Interviewer: The target is a bacterial putative toxin-antitoxin system toxin component of the PIN family, with this sequence: MKVILDSNVVMAGFLWPGICTRFFDLANSGQIDCFTSSDLIAEIDDVLHREQHAHHVTRTGLSAKQLVAHYRRFAQLIPARKLTEQICRDADDDAVLACALSAQASLIVTGDKDLRVLHPWRDIHILNPSQALRFIEAQATQK

The starting minibinder is: MSFAEEFYRKYKTRDEQQRALWAALLDLMREAYDSSGLGEINYNEEQREKLKTIVELIDKLDQ

A model of the two together, with the target as the first chain:
Amino acid sequence: MKVILDSNVVMAGFLWPGICTRFFDLANSGQIDCFTSSDLIAEIDDVLHREQHAHHVTRTGLSAKQLVAHYRRFAQLIPARKLTEQICRDADDDAVLACALSAQASLIVTGDKDLRVLHPWRDIHILNPSQALRFIEAQATQK
Amino acid sequence: MSFAEEFYRKYKTRDEQQRALWAALLDLMREAYDSSGLGEINYNEEQREKLKTIVELIDKLDQ
């Protein structure tokens, strides 16, 4: 299954190990194929460098740069074409949609309500982390 | 046998080693988060030493 993780899901997976961290486990084991783009990597880098998150980044014992490098290790970087029209109020949210289209992803994992209200979008599921894990598990058992 | 010696004995390819180190890093972060009871990662002394070893091994693979 081809999956896109939004930048805040990636950040939460590192800073507060829990449900979001499970997507890293699944990608590392090959149970999902996680994709990213240069725009999404730049957003993840920006989010992890924000001053409001500096304490929690420090608690990991890794720099924001090291965390981004580790994510790039397991997320497949693809060239993502920009959308022909703006869909979301925030252009950074359109980057998630663009990456998902370019990867032919089945799933976007996001807590952002502006993205989730689009669900389903062009045969792409847009689910929060809990819903996404249940969806992935349900698809695995149908094989 | 040290952690590094056991690690290289068990995992032979670069891909296996990377996956194993990444899994070990995630497990350590999760352990330190769960055991802290504070809603944040907090390594004890033993966990901090293990973190240093894992990061050093990851850095060697990236060379």

Designer: All structures and binding effects here are computed predictions, not measurements.

Interviewer: Does changing the binder's Gln18 to Trp and Ile41 to Asp reduce binding?

Designer: Yes, predicted binding falls sharply. In helix 2, Trp18 still touches target Arg73 but loses glutamine's hydrogen bond to it. In the loop, Ile41 lies against target Pro17, Arg59 and Thr60, with a backbone hydrogen bond to Arg59; Asp41 merely touches Arg59. Binder Glu40 also loses its bond to target His55. Aspartate probably suits that partly nonpolar patch poorly, though either substitution could be responsible.

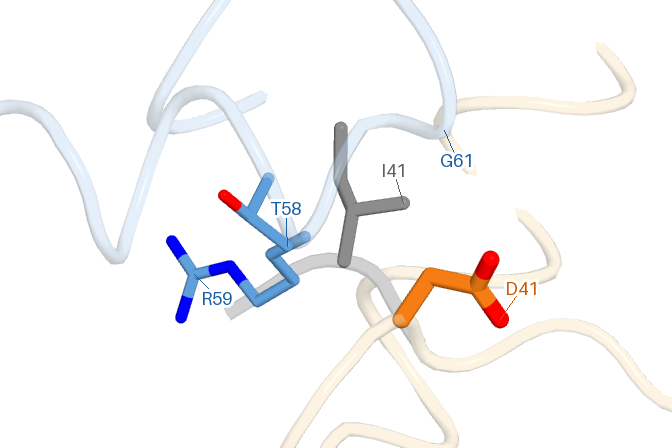
Ile41 to Asp near target Thr58, Arg59 and Gly61, with the old binder laid onto the new pose, the old side chain gray, the new orange and target residues blue. Dashes in these pictures mark polar contacts in a single prediction; the description keeps to bonds found in a majority of the models.

Interviewer: Is a variant with Arg19 to Phe and Leu25 to Met stronger, weaker or unchanged?

Designer: Much weaker, by prediction. Both sit in helix 2. Phe19 keeps its backbone hydrogen bond to target Asn28 but cannot replace the bond from arginine's side chain to that residue's backbone. Met25 meets target His70, whereas leucine meets Leu62. The lost polar bond may matter, but the effects aren't separated.

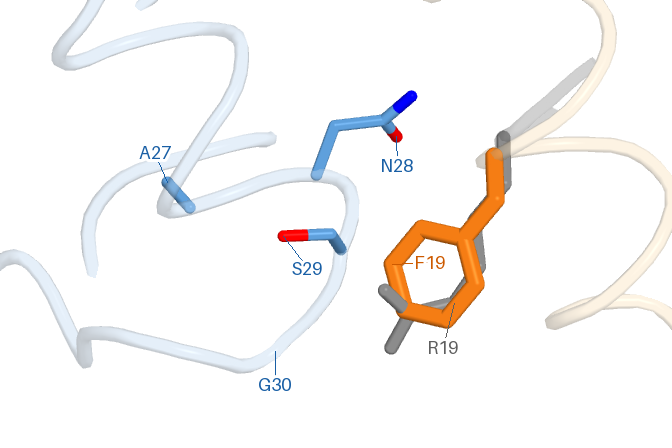
Arg19 to Phe beside target Ala27, Asn28 and Ser29.

Interviewer: Assume Val55 to Leu and Leu57 to Met are introduced. Is binding predicted to drop?

Designer: No, it's predicted to rise, and this variant becomes the incumbent, the design that later substitutions build on. In helix 3, Val55 only grazes target Leu62 and Gln66, while the longer leucine settles against Leu62. Position 57 has no lasting target contact either way. Better hydrophobic contact at 55 plausibly explains the gain, although it isn't isolated, and binder Gln18 loses its hold on target Arg73.

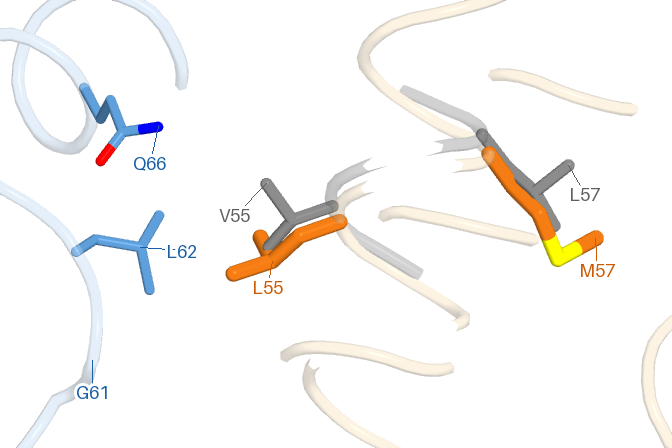
Val55 to Leu and Leu57 to Met, with target Gly61, Leu62 and Gln66.

Interviewer: Do Tyr33 to Trp and Leu51 to Phe reduce binding?

Designer: Yes, greatly in the prediction, and the variant has no reliable placement on the target. In the incumbent, Tyr33 of helix 2 rests against target Trp16 and Pro17, while Leu51 of helix 3 skims Thr60 and Gly61. The bulkier replacements may not fit.

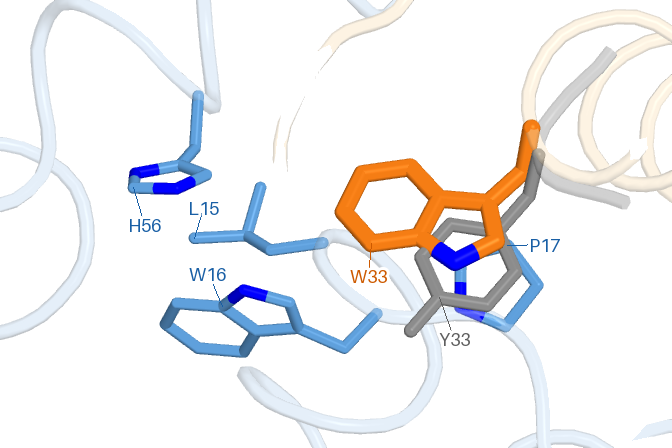
Tyr33 to Trp near target Trp16, Pro17 and His56.

Interviewer: Where do Leu26 to His and Tyr43 to Ser fall: stronger, weaker or no change?

Designer: Far weaker, as modelled, and the new contacts are uncertain. Leu26 in helix 2 normally meets target Phe24, and Tyr43 in the loop covers target Thr60 and hydrogen-bonds to its backbone. Histidine adds polarity at a greasy contact, and serine is probably too short to stand in for tyrosine.

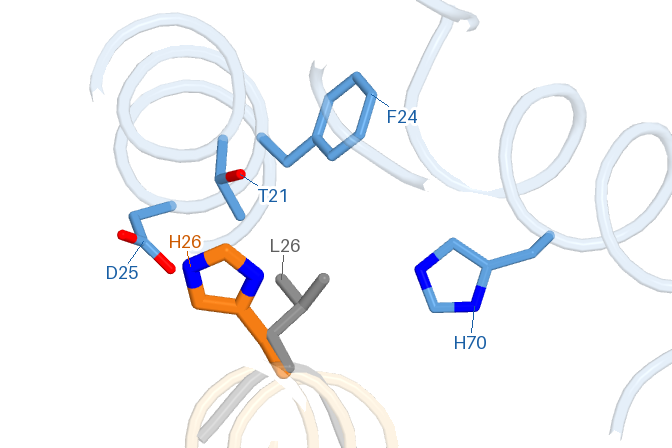
Leu26 to His, laid onto the earlier pose, near target Phe24, Asp25 and His70.

Interviewer: Suppose we take Gln17 to Arg and Tyr43 to Pro. Is binding expected to drop?

Designer: Yes, it's expected to drop steeply, with no dependable bound structure. Gln17 in helix 2 has no consistent target contact, so suspicion falls on position 43. Proline lacks the hydroxyl and aromatic ring that tyrosine offers target Thr60, and it could also distort the loop.

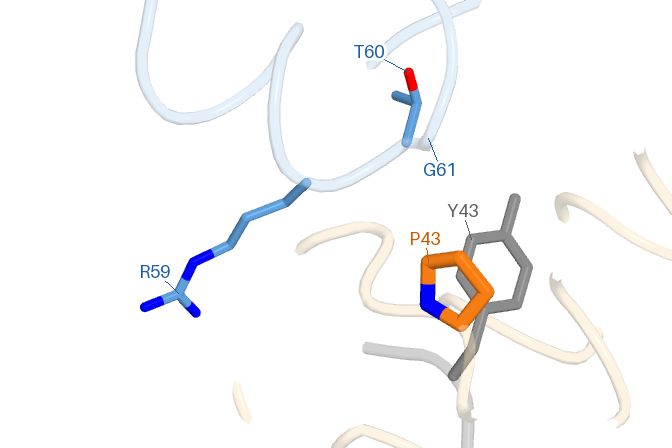
Tyr43 to Pro beside target Arg59, Thr60 and Gly61.

Interviewer: Does pairing Leu26 to Gln with Arg30 to Leu reduce binding?

Designer: Yes, the computed loss is large, and the binder's position is unresolved. The incumbent's Arg30, in helix 2, leans on target Pro17 and forms a salt bridge with Asp25. Leucine cannot supply that charge, while glutamine at 26 offers target Phe24 a polar partner. Either could be costly.

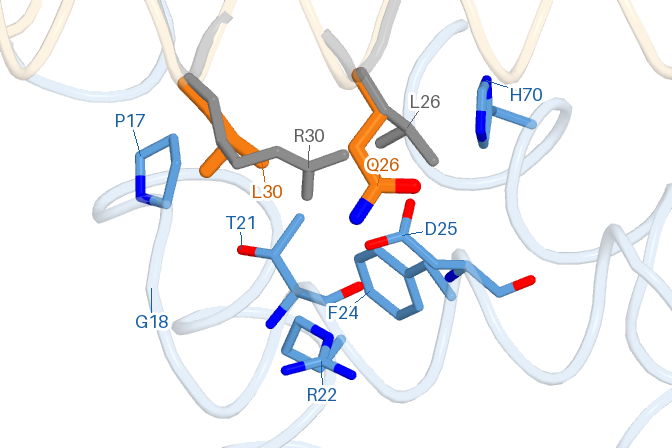
Leu26 to Gln and Arg30 to Leu, laid onto the earlier pose, with target Pro17, Phe24 and Asp25.

Interviewer: Sort Leu26 to Ile with Leu51 to Val: stronger, weaker or no change?

Designer: A weaker predicted binder. Ile26 contacts target Phe14 and His70 instead of Phe24, and the shorter Val51 loses leucine's faint touch on target Thr60 and Gly61. Binder Asp27 also comes near the like-charged target Asp25. Both replacements are hydrophobic, which suggests that shape and reach matter too.

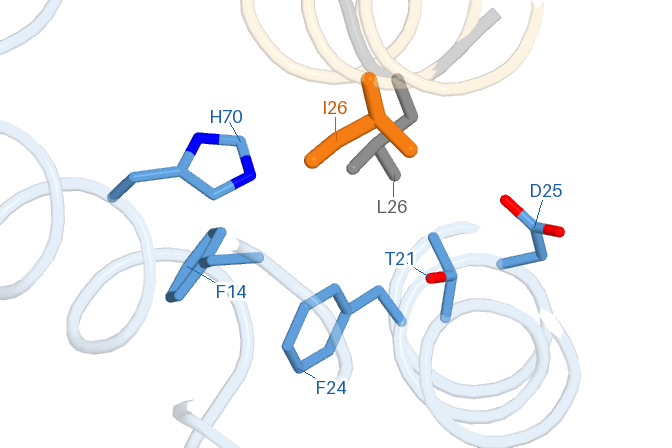
Leu26 to Ile among target Phe14, Phe24 and His70.

Interviewer: With Tyr33 to Leu and Tyr43 to Phe, is binding predicted to drop?

Designer: Yes, it's predicted to drop a long way, leaving no trustworthy pose. Phenylalanine lacks the hydroxyl for bonding to the backbone of target Thr60, and leucine takes away the flat ring facing target Trp16 and Pro17. I can't say which matters more.

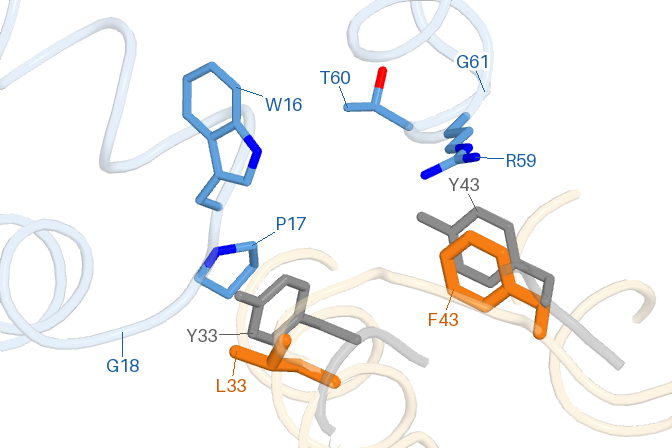
Tyr43 to Phe and Tyr33 to Leu, with target Trp16, Pro17 and Thr60.

Interviewer: Do Met29 to Phe and Asp62 to Gln reduce binding?

Designer: Yes, modelled binding is much poorer, and the geometry is unclear. Met29 in helix 2 fits against target Phe14 and Thr60, where a rigid ring may be harder to accommodate. Asp62 in helix 3 makes a salt bridge with target Arg73, which neutral glutamine cannot preserve.

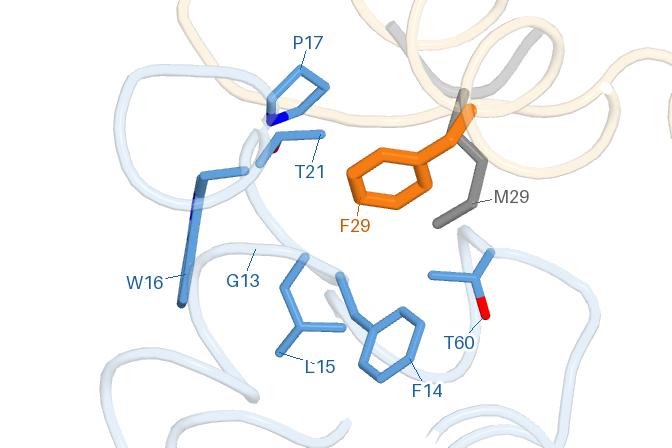
Met29 to Phe near target Phe14, Pro17 and Thr60.

Interviewer: Stronger, weaker or unchanged for Arg19 to Glu and Leu25 to Glu?

Designer: Much weaker in the prediction, without a credible bound arrangement. Glutamate's side chain cannot donate arginine's hydrogen bond to the backbone of target Asn28. At 25, it puts a charge where leucine nestles against target Leu62 and His70, and burying that charge is probably unfavorable.

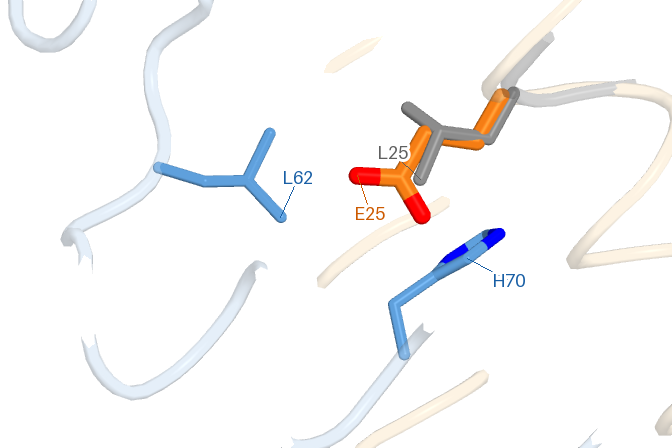
Leu25 to Glu, laid onto the earlier pose, beside target Leu62 and His70.

Interviewer: Assume Trp22 to Asn is introduced alone. Is binding predicted to drop?

Designer: No, it's predicted to rise, so Asn22 joins the incumbent. Tryptophan at this helix 2 position lies against target His70 and Arg73. Asparagine keeps both contacts and also touches and hydrogen-bonds to target Asn28. A compact amide seems to suit this polar spot better than a large ring, even though binder Asp27 now sits near target Asp25.

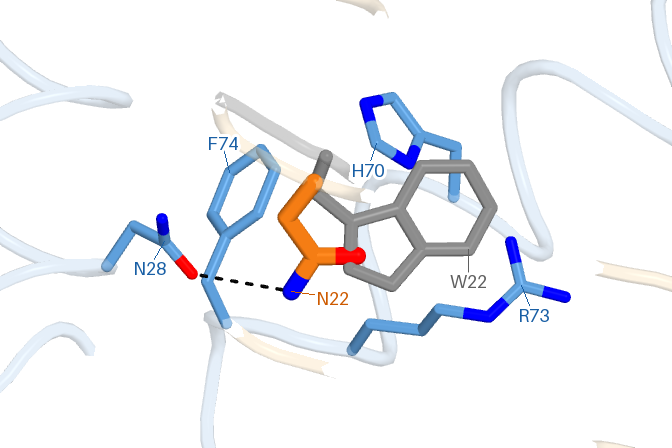
Trp22 to Asn among target Asn28, His70, Arg73 and Phe74.

Interviewer: Does Leu26 to Tyr reduce binding?

Designer: Yes, this substitution alone severely reduces predicted binding, and no clear pose emerges. Leucine sits against target Phe24, where tyrosine may be too large or its hydroxyl too polar. A need for leucine's particular shape would also fit the histidine, glutamine and isoleucine variants, though each carries a second substitution.

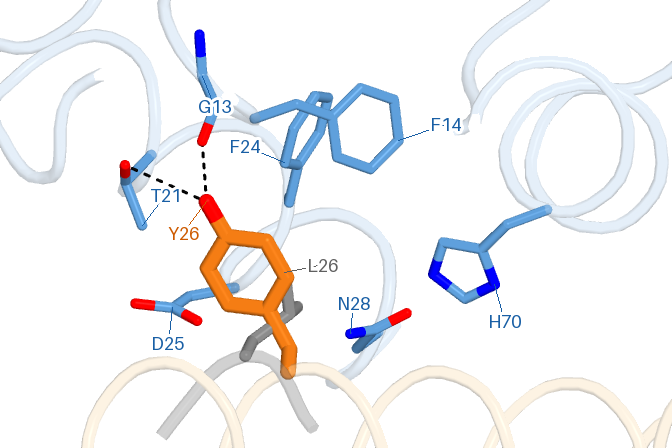
Leu26 to Tyr near target Phe14, Phe24 and His70.

Interviewer: How would you sort Ile58 to Leu with Asp62 to Glu: stronger, weaker or no change?

Designer: A stronger predicted binder, and both substitutions enter the incumbent. In helix 3, Ile58 hardly reaches target Arg73, whereas Leu58 rests against it. Glu62 retains the salt bridge to that arginine with a longer side chain. Binder Leu26 also gains contact with target His70 and Phe74, while binder Leu25 leaves target Leu62. The pair may work by engaging both arginine's hydrocarbon stem and its charged tip.

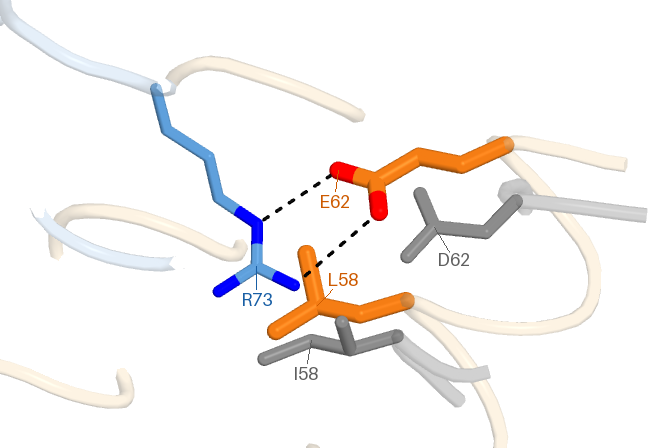
Asp62 to Glu and Ile58 to Leu beside target Arg73.

Interviewer: Suppose Asn22 to Trp comes with Leu25 to Ser. Is binding expected to drop?

Designer: Yes, it's expected to drop heavily. Trp22 touches target His70 and Arg73, with a backbone hydrogen bond to His70, but gives up the bond to Asn28. The small Ser25 keeps little of leucine's contact with target His70. Binder Met29 and Leu58 also lose target Phe14 and Arg73, respectively. This agrees with the earlier preference for asparagine, although serine may share the blame.

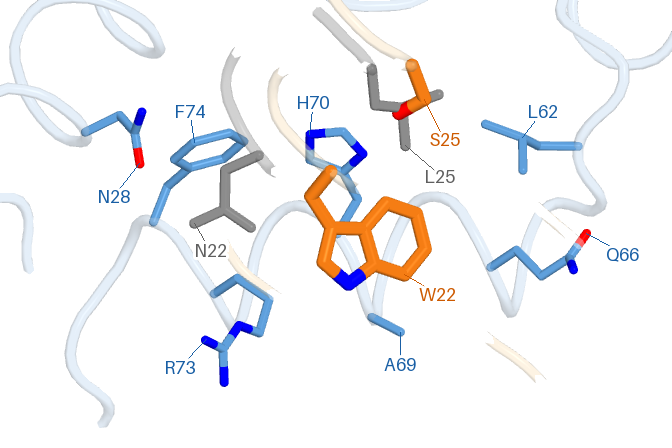
Asn22 to Trp and Leu25 to Ser, with target Asn28, His70 and Arg73.

Interviewer: Do Arg30 to Met and Tyr43 to Leu reduce binding?

Designer: Yes, by a wide computed margin, and the variant can't be placed with confidence. Both replacements could offer nonpolar contact, but methionine cannot form the salt bridge to target Asp25, nor leucine the side-chain hydrogen bond to target Thr60. Those polar links probably matter.

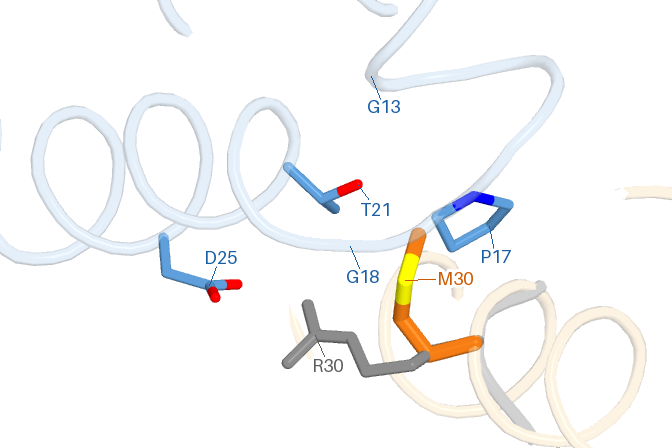
Arg30 to Met, laid onto the earlier pose, near target Pro17, Thr21 and Asp25.

Interviewer: Is Gln18 to Thr stronger, weaker or unchanged?

Designer: Weaker, as predicted. Both side chains only brush target Arg73, so the direct contacts don't explain it. Elsewhere, binder Leu26 loses contact with target Phe74, while binder Asn22 regains target His70.

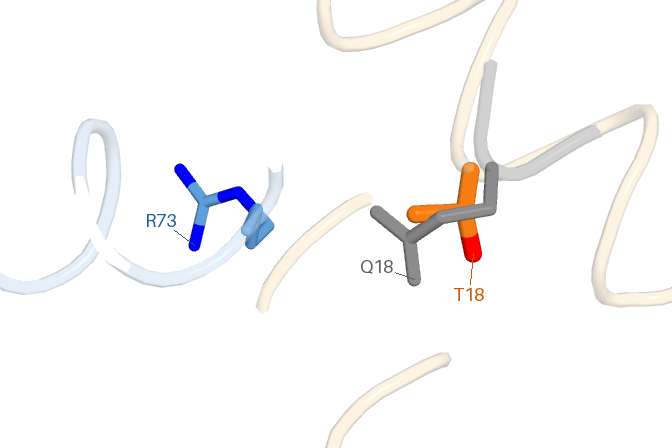
Gln18 to Thr beside target Arg73.

Interviewer: Which design comes out best overall?

Designer: The incumbent carrying Trp22 to Asn, Val55 to Leu, Leu57 to Met, Ile58 to Leu and Asp62 to Glu. It is predicted to bind far better than the start, with a confidently modelled interface. Its sequence is: MSFAEEFYRKYKTRDEQQRALNAALLDLMREAYDSSGLGEINYNEEQREKLKTILEMLDKLEQ

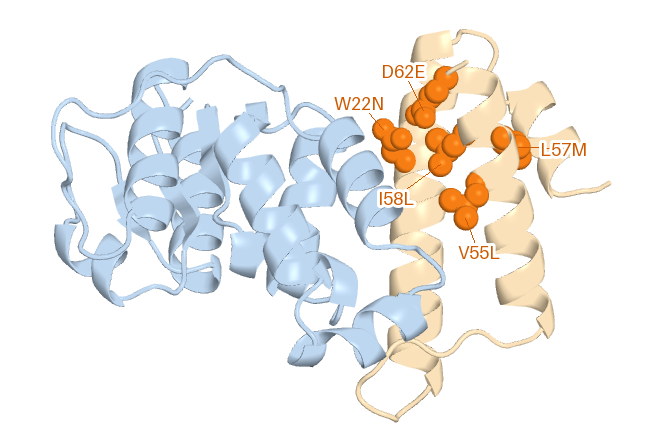
The final complex, with the target pale blue, the binder pale orange and side chains that differ from the start as orange spheres.

Interviewer: What does this target want from a binder?

Designer: On helix 2, the predictions favor a hydrophobic center: Leu25 against target His70, Leu26 against Phe24, His70 and Phe74, and Met29 against Phe14, Thr60 and Leu62. Around it, they favor Arg19 and a small polar Asn22 bonding to target Asn28, a positive Arg30 for target Asp25, and Tyr33's ring over target Trp16 and Pro17.

In the loop, they favor keeping Ile41 and Tyr43 against target Thr60 and its surroundings, while Glu40 and Asn42 hydrogen-bond to target His55 and Arg59. On helix 3, they favor leucines at 55 and 58 to reach target Leu62 and Arg73, with an acidic residue at binder position 62 for that same arginine.

They disfavor polar or bulkier residues in the hydrophobic center, and giving up the salt bridges or Tyr43's hydrogen bond. Most of those warnings come from paired substitutions; the preferences shown singly are for Asn22 over tryptophan, Leu26 over tyrosine and Gln18 over threonine.